# Mutating a minibinder against Vibrio cholerae VC_1348

The target is the response regulatory domain of VC_1348, a probable cyclic di-GMP phosphodiesterase from Vibrio cholerae serotype O1.

Target sequence: TILIVDDSPDNIAFMSQGLAQYYRIKAARSGKVALEILAQYPIDLVLLDIVMPEMSGYEVINQIKHNPHTEHIPVIFLTGKSNPEDEQLGFELGAVDYVFKPVSIPLLKSRVHTHL

Starting binder: MSEEEEKEILEEAKKVFKEYFKEYAEKNGIKEIEAKIENGYLEVIFKRENPPTFILTFEEFEELKKELKERQ

Computed backbone of the complex, before any changes:
Amino acid sequence: TILIVDDSPDNIAFMSQGLAQYYRIKAARSGKVALEILAQYPIDLVLLDIVMPEMSGYEVINQIKHNPHTEHIPVIFLTGKSNPEDEQLGFELGAVDYVFKPVSIPLLKSRVHTHL
Amino acid sequence: MSEEEEKEILEEAKKVFKEYFKEYAEKNGIKEIEAKIENGYLEVIFKRENPPTFILTFEEFEELKKELKERQ
């Protein structure tokens, strides 16, 4: 099961269309809901948007990696901008990869496959 | 929340998601959308094999409704 976390429902739908053929999908528009899903459902990989209202993707991954029950779950960030300092922060927080927006579905599928 | 309010929200959620994601549903042959409230969250399920499930707060649902109006 793949958890997609993005505050844009259109982005969720786009990624779901590309991935649901191969994987079960859960989707959340916020970090708060994403963390609740992780507490209630078995999740194998998280696609996590960095820029979200209220709780950023950085806060979400921090909580994922500091919880013994979820710390093993690979997290791939979705980012609209490339900034070396932001990339370094993401990997220091425990992300395994990045995918840049606009999302390439073939690339997304490859990254998800690699980290599963 | 009353049973009447819950029922109204669930029917509205099915209508809103059906309209907002009309293209996605048509491309994927999705004919049925289910909605329920679980642990205080709204869950909207696009019925198919490997059903994608959106989980959202009621506030997030209200925001989605506003977004749909703005698209029209």
């Amino acid at each position: 099961t793949i958890l997609i976390v993005d505050d844009s429902p259109d982005n969720i739908a786009f990624m779901s269309q590309g991935l649901a053929q191969y994987y079960r999908i859960k989707a959340a528009r916020s970090g708060k809901v994403a963390l609740e899903i992780l507490a209630q459902y078995p999740i194998d990989l998280v696609l996590l948007d960095i820029v979200m209202p209220e709780m950023s993707g950085y806060e979400v991954i921090n909580q994922i990696k500091h919880n013994p029950h979820t710390e093993h779950i690979p997290v791939i960030f979705l980012t609209g901008k490339s900034n070396p300092e932001d990339e370094q922060l993401g990997f220091e927080l425990g992300a395994v990869d990045y995918v840049f927006k606009p999302v390439s579905i073939p690339l997304l599928k490859s990254r998800v496959h690699t980290h599963l | 929340m009353s049973e009447e309010e819950e029922k109204e929200i669930l029917e509205e959620a099915k209508k809103v998601f059906k309209e907002y994601f009309k293209e996605y549903a048509e491309k994927n042959g999705i004919k049925e959308i289910e909605a329920k409230i679980e642990n205080g969250y709204l869950e909207v399920i696009f019925k198919r094999e490997n059903p994608p499930t959106f989980i959202l707060t009621f506030e997030e649902f209200e925001e989605l409704k506003k977004e749909l109006k703005e698209r029209q």

Every structure and every effect on binding described here is a computer prediction, not a measurement.

## 1. Tyr41Leu

Q: Is the Tyr41Leu mutant predicted to hold the target more tightly than the starting binder?

A: Seemingly yes, and it becomes the running best. On the binder's second strand, tyrosine lies against target Val33 and Glu36, whereas the smaller leucine keeps only Glu36. Elsewhere, binder Arg48 settles against target Ala20. These contacts do not clearly explain the gain.

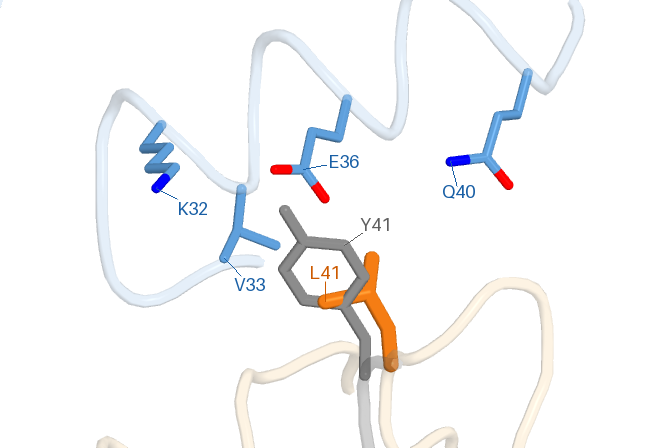
Tyr41Leu near target Val33, Glu36 and Gln40, with the old side chain gray, the new one orange and target residues blue. Only one of the repeated predictions is pictured each time, with dashes for its possible hydrogen bonds; the discussion ignores those that don't recur across predictions.

## 2. Glu67Asn

Q: Is Glu67Asn modelled as a stronger binder than the running best?

A: No, weaker. Glu67, on the binder's second helix, forms a salt bridge with target Arg29. The shorter, uncharged asparagine finds no lasting partner, which suggests that the charge pair matters.

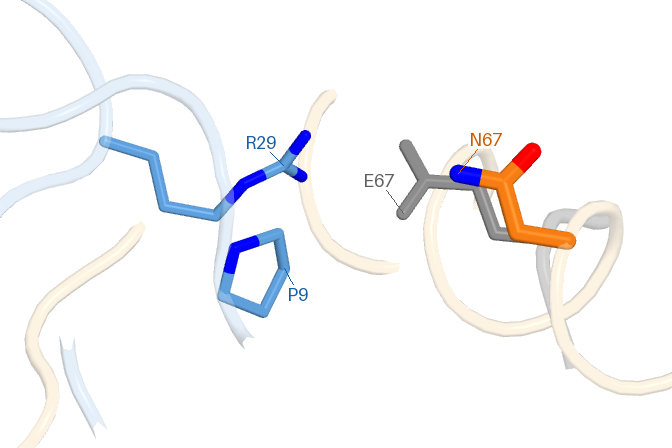
Glu67Asn with target Pro9 and Arg29.

## 3. Glu60Gln/Arg71Ala

Q: Is Glu60Gln/Arg71Ala predicted to be affinity-enhancing, affinity-reducing or affinity-neutral?

A: Sharply affinity-reducing. In the running best, these second-helix residues supply a hydrogen bond to target Ser30 (Glu60) and a salt bridge to target Asp10 (Arg71). With both charges removed, the binder cannot be placed reliably. Either mutation could be responsible.

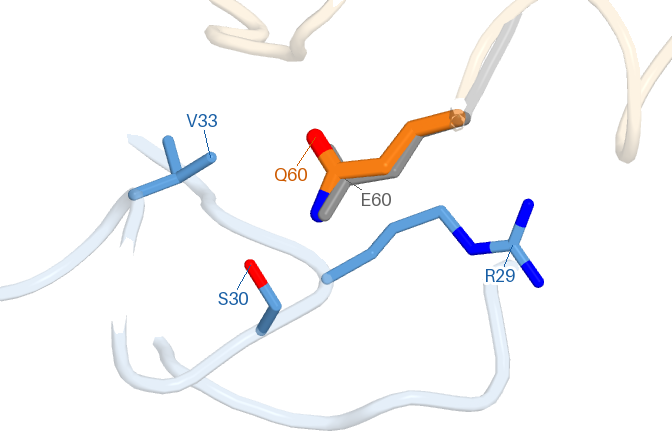
Glu60Gln, overlaid on the earlier design's pose, with target Arg29, Ser30 and Val33.

## 4. Pro52Trp

Q: What is the expected affinity change for Pro52Trp?

A: An increase, making this the running best. Proline on the binder's third strand only grazes the target. Tryptophan spreads across target Ile12, Ala13, Ser16 and Ile25 and hydrogen-bonds to Ser16, apparently filling underused space. The preceding binder loop also gains contacts, including hydrogen bonds to the backbone of target Ala20 and Gln21, although binder Tyr24 leaves target Ala13.

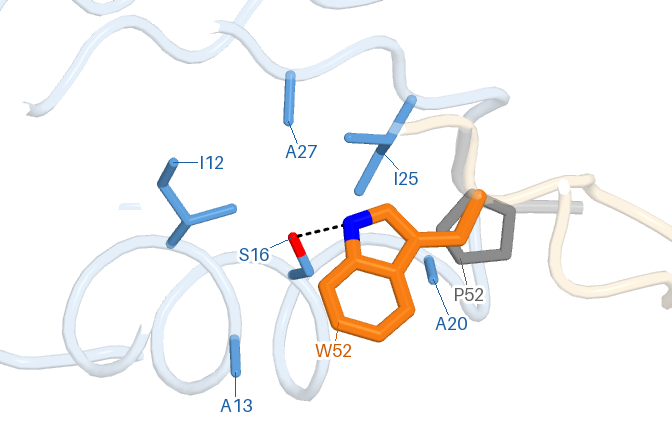
Pro52Trp among target Ile12, Ala13, Ser16 and Ile25.

## 5. Phe54Met

Q: Does Phe54Met tighten the predicted hold on the target?

A: Seemingly not; the grip stays similar, and Phe54 remains. Both side chains reach from the third strand to target Ile12 and Ala27, so a flexible hydrophobic chain appears able to stand in for the ring. Binder Trp52 loses touch with target Ala13 at no evident cost.

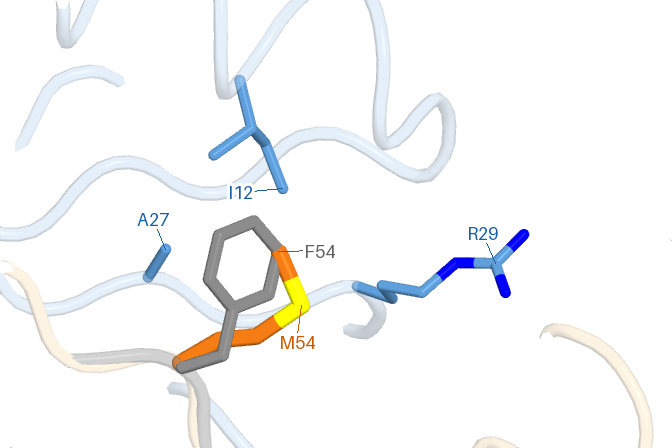
Phe54Met with target Ile12, Ala27 and Arg29.

## 6. Phe21Tyr/Leu64Ala

Q: Is Phe21Tyr/Leu64Ala predicted to bind more strongly than the running best?

A: No, more weakly. On the first helix, tyrosine keeps phenylalanine's contacts with target Pro9 and Ala13 and adds a hydrogen bond to the Pro9 backbone. On the second, alanine gives up leucine's contact with Pro9. Binder Arg71 also loses its salt bridge to target Asp10. Lost packing may outweigh the new bond, but the mutations are not tested separately.

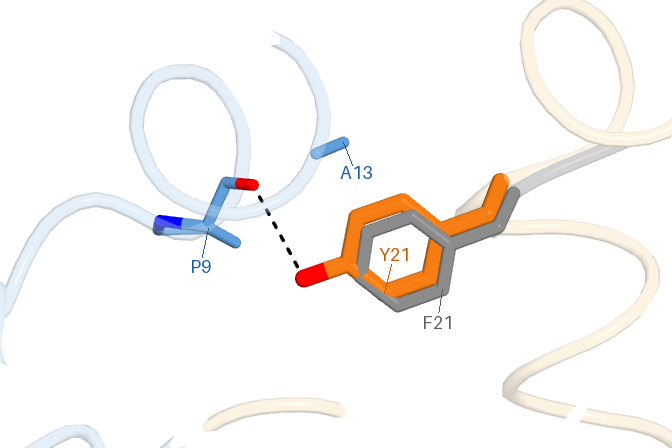
Phe21Tyr beside target Pro9 and Ala13.

## 7. Trp52Glu

Q: Does the prediction class Trp52Glu as affinity-enhancing, affinity-reducing or affinity-neutral?

A: Affinity-neutral, so tryptophan stays. Glutamate gives up target Ile12 and Ala13 but still hydrogen-bonds to Ser16 and rests on Ile25, while binder Tyr24 regains Ala13. The advantage over proline may therefore come from reaching Ser16 and Ile25 more than from aromatic bulk.

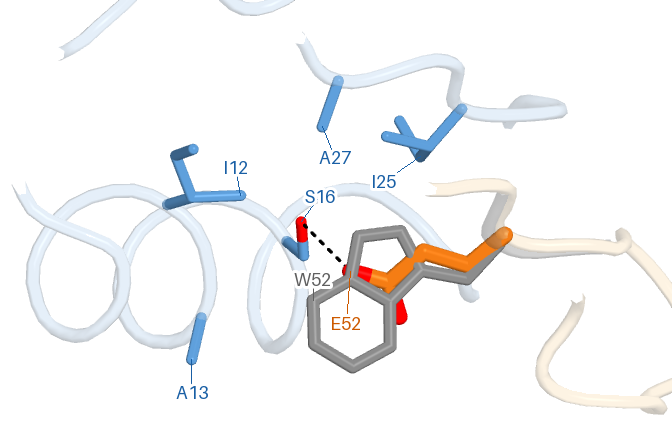
Trp52Glu with target Ile12, Ala13, Ser16 and Ile25.

## 8. Pro51Ser

Q: How is affinity expected to change with Pro51Ser?

A: It falls steeply. Pro51, in the loop before the third strand, rests on target Arg24 and makes a backbone hydrogen bond with target Ile25. Serine loses both, and binder Arg48 lets go of target Ala20. Proline's rigid ring probably holds this loop in shape for pairing with the target's strand.

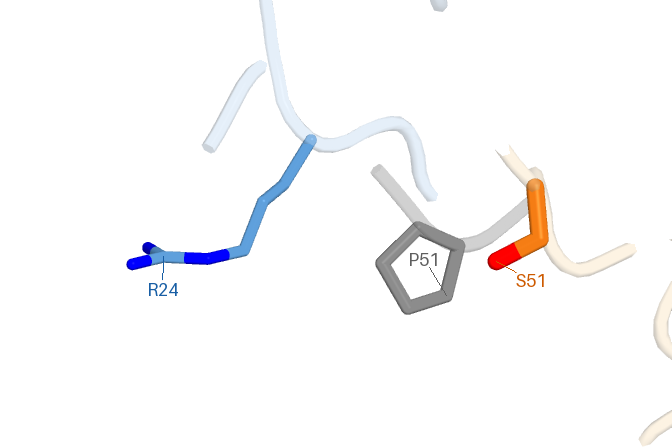
Pro51Ser next to target Arg24.

## 9. Ile55Asp

Q: Does the Ile55Asp mutant hold on more tightly in the model?

A: Seemingly not; its grip loosens. Ile55, on the third strand, covers target Val33, Ile37 and Tyr41. Of these, aspartate keeps only Ile37. The backbone bond to target Ala27 survives, and binder Asp55 and Glu43 both form salt bridges with target Lys26, yet these apparently cannot repay putting a charge on a hydrophobic patch.

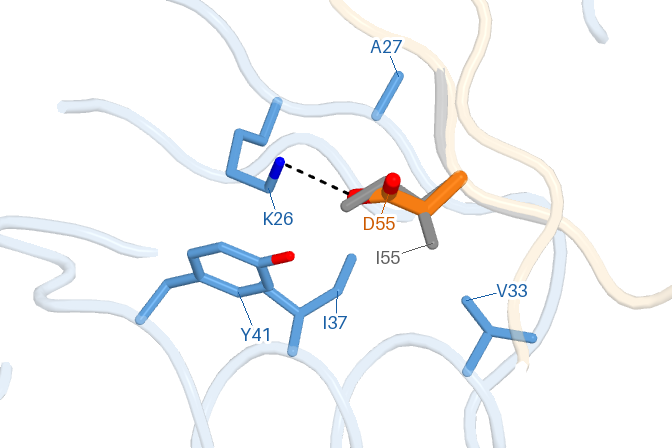
Ile55Asp with target Lys26, Ala27, Val33, Ile37 and Tyr41.

## 10. Tyr20Lys

Q: Is Tyr20Lys a stronger predicted binder than the running best?

A: No, a weaker one. This first-helix position trades ring packing on target Pro9 for a salt bridge with target Asp10, and binder Leu64 also slips off Pro9. Covering that proline seems worth more than the added charge pair.

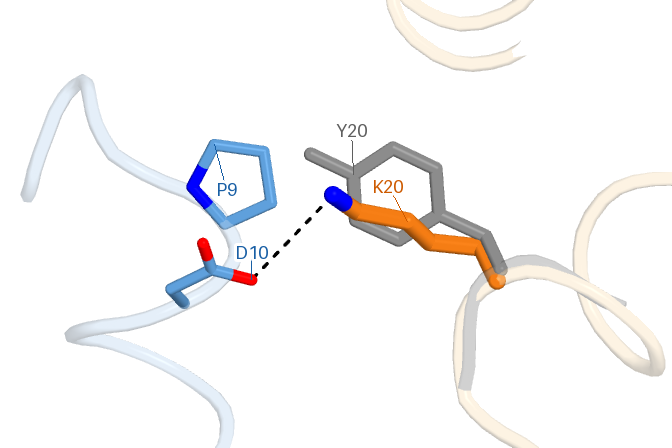
Tyr20Lys beside target Pro9 and Asp10.

## 11. Tyr24Phe/Arg48Gly

Q: Is Tyr24Phe/Arg48Gly computed to enhance affinity, reduce it or leave it alone?

A: To enhance it, and both mutations enter the running best. Without its hydroxyl, the first-helix ring moves from target Ser16 and Gln17 to Ala13, Phe14 and Gln17, a more hydrophobic setting. Binder Asn28 and Ile30 also close on Gln17. In the loop, glycine abandons arginine's contacts with target Ala20, and binder Asn50 swaps hydrogen bonds for packing on Ala20. Better helix seating is a plausible cause, though neither mutation can be credited alone.

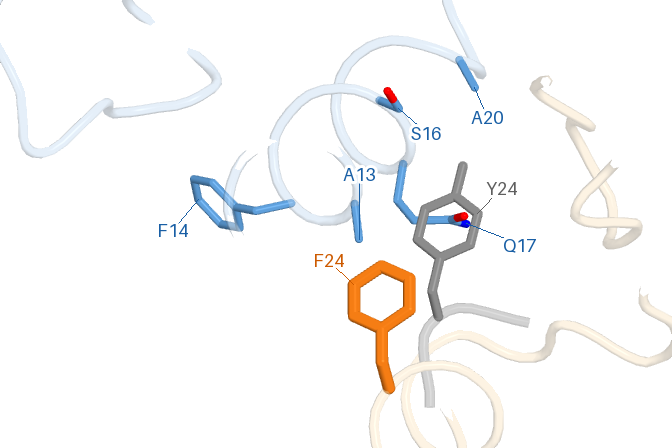
Tyr24Phe with target Ala13, Phe14, Ser16 and Gln17.

## 12. Leu64Ile

Q: What affinity change is expected from Leu64Ile?

A: A decrease. Isoleucine branches closer to the backbone and lies against target Arg29 instead of Pro9. Binder Asn28 and Ile30 leave target Gln17, and binder Glu23 comes near the like-charged target Asp10. As with alanine here, a loss accompanies leaving Pro9, suggesting that leucine's shape matters.

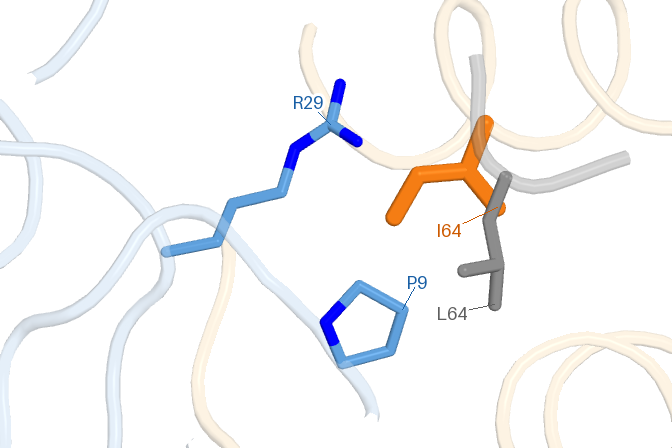
Leu64Ile with target Pro9 and Arg29.

## 13. Lys27Glu/Glu49Lys

Q: Is Lys27Glu/Glu49Lys predicted to grip the target more tightly?

A: Seemingly not; its grip stays similar, and the running best stands. Neither the first-helix position nor the loop position keeps steady contact with the target before or after, which probably explains why reversing their charges does so little.

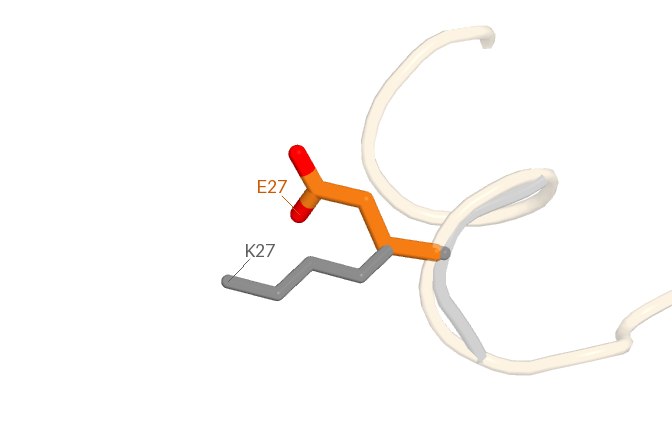
Lys27Glu, with no target residue near enough to draw.

## 14. Leu56Tyr

Q: Does Leu56Tyr come out as a stronger predicted binder than the running best?

A: No, far weaker. On the third strand, leucine only brushes target Val33, and tyrosine only brushes target Arg29. The larger changes lie elsewhere: binder Tyr20 and Phe21 leave target Pro9, and Phe21 also leaves Ala13, while binder Phe24 moves onto Pro9. The bulkier ring may disturb the binder's own packing and displace its first helix.

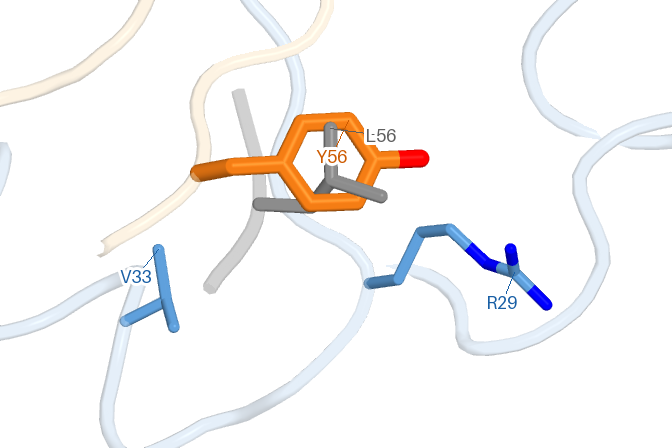
Leu56Tyr near target Arg29 and Val33.

## 15. Glu43Arg/Glu60Arg

Q: Which predicted category fits Glu43Arg/Glu60Arg: affinity-enhancing, affinity-reducing or affinity-neutral?

A: Affinity-reducing, by a wide margin, and no dependable complex emerges. In the running best, second-strand Glu43 hydrogen-bonds to target Tyr41, while Glu60 lies against target Arg29 and bonds to Ser30. The new arginines could be repelled by target Lys26 and Arg29, but their separate effects are unknown.

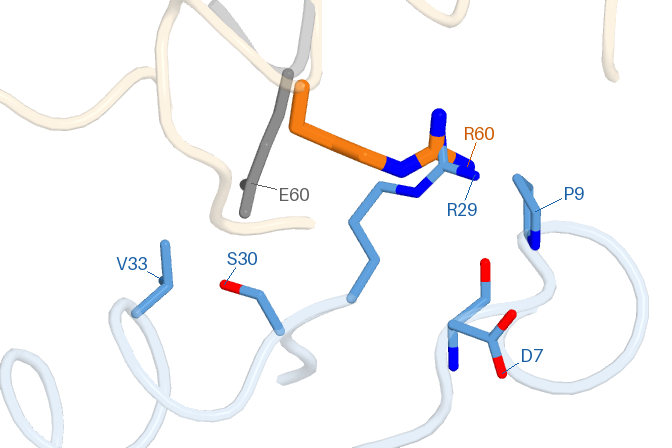
Glu60Arg, overlaid on the earlier design's pose, with target Asp7, Arg29 and Ser30.

## 16. Glu6Lys/Leu41Tyr

Q: What is the expected affinity change for Glu6Lys/Leu41Tyr?

A: None to speak of, so neither mutation is kept. Position 6, on the first helix, has no lasting target contact either way. Leu41 by now only skims target Glu36 and Gln40, and tyrosine restores the original packing on Val33 and Glu36. Leucine's earlier advantage may depend on the surrounding sequence, or Lys6 may mask it.

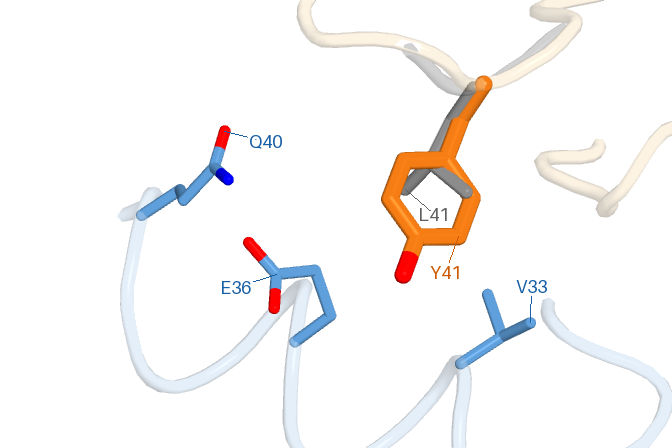
Leu41Tyr with target Val33, Glu36 and Gln40.

## 17. Glu43His

Q: Does Glu43His give a firmer modelled hold on the target?

A: Seemingly not; the hold is much the same, and Glu43 stays. Histidine packs against target Tyr41 instead of hydrogen-bonding to it, and binder Glu38 supplies a replacement bond. An acid thus appears dispensable at position 43.

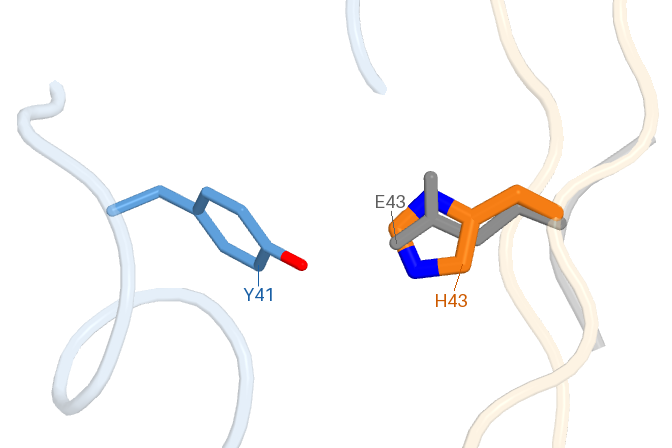
Glu43His beside target Tyr41.

## 18. Ile30Gln

Q: Is Ile30Gln expected to bind more strongly than the running best?

A: No, more weakly. Ile30, in the loop after the first helix, leans on target Gln17, whereas glutamine makes no persistent contact. Even a polar target residue has carbon atoms to pack against, and isoleucine seems better suited to that job.

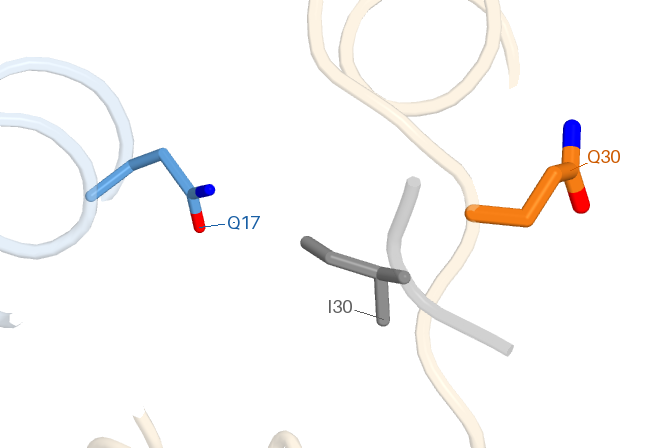
Ile30Gln near target Gln17.

## 19. Leu41Arg/Glu60Ile

Q: Is Leu41Arg/Glu60Ile modelled as affinity-enhancing, affinity-reducing or affinity-neutral?

A: Heavily affinity-reducing, with no trustworthy placement on the target. Arginine replaces a peripheral leucine, and isoleucine cannot make Glu60's side-chain hydrogen bond to target Ser30. Every mutant lacking Glu60 fares this way, which points to that residue, although each also carries another mutation.

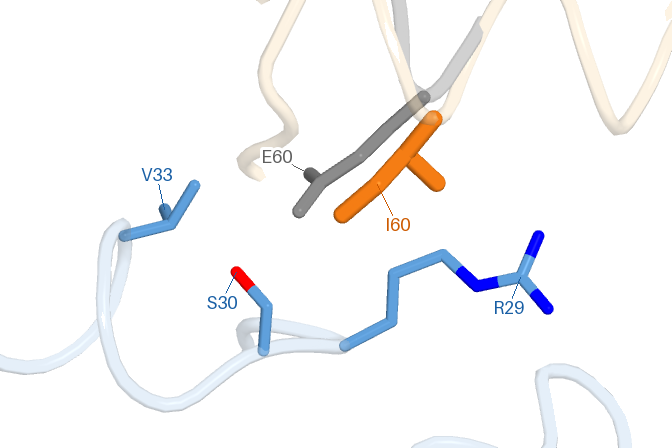
Glu60Ile, overlaid on the earlier design's pose, with target Arg29, Ser30 and Val33.

## The best design

The best design is mutant 11, carrying Tyr24Phe/Tyr41Leu/Arg48Gly/Pro52Trp. It is predicted to bind far better than the starting binder, with a confidently modelled interface.

Final sequence: MSEEEEKEILEEAKKVFKEYFKEFAEKNGIKEIEAKIENGLLEVIFKGENPWTFILTFEEFEELKKELKERQ

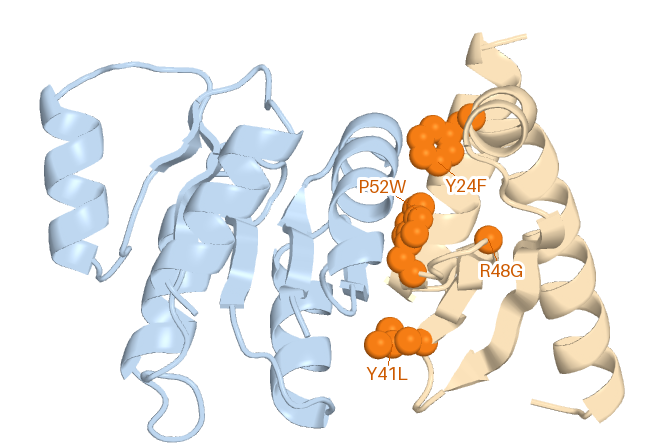
The final complex, with the target pale blue, the binder pale orange and side chains that differ from the start as orange spheres.

## What this target wants

The predictions favor a binder strand that pairs, through the backbone of Thr53 and Ile55, with target Ile25 and Ala27. They favor proline just before it at 51 and hydrophobic side chains along it: phenylalanine or methionine at 54 over target Ile12, and isoleucine at 55 over Val33 and Ile37. At 52, tryptophan and glutamate do about equally well.

They also favor hydrophobic cover for the target helix running from Pro9 to Gln17, provided by binder Tyr20, Phe21, Phe24, Ile30 and Leu64. On the binder's second helix, Glu67 pairs with target Arg29, and Glu60 beside target Arg29 and Ser30 looks important. Binder Arg71 pairs with target Asp10, though its own contribution is not isolated.

The predictions argue against trading packing for salt bridges at 20 or 55, replacing Pro51 with serine, putting a bulky ring at 56, reshaping Leu64, or removing the acids at 60 and 67. Binder positions 6, 27 and 49, and within limits 41 and 43, appear more forgiving.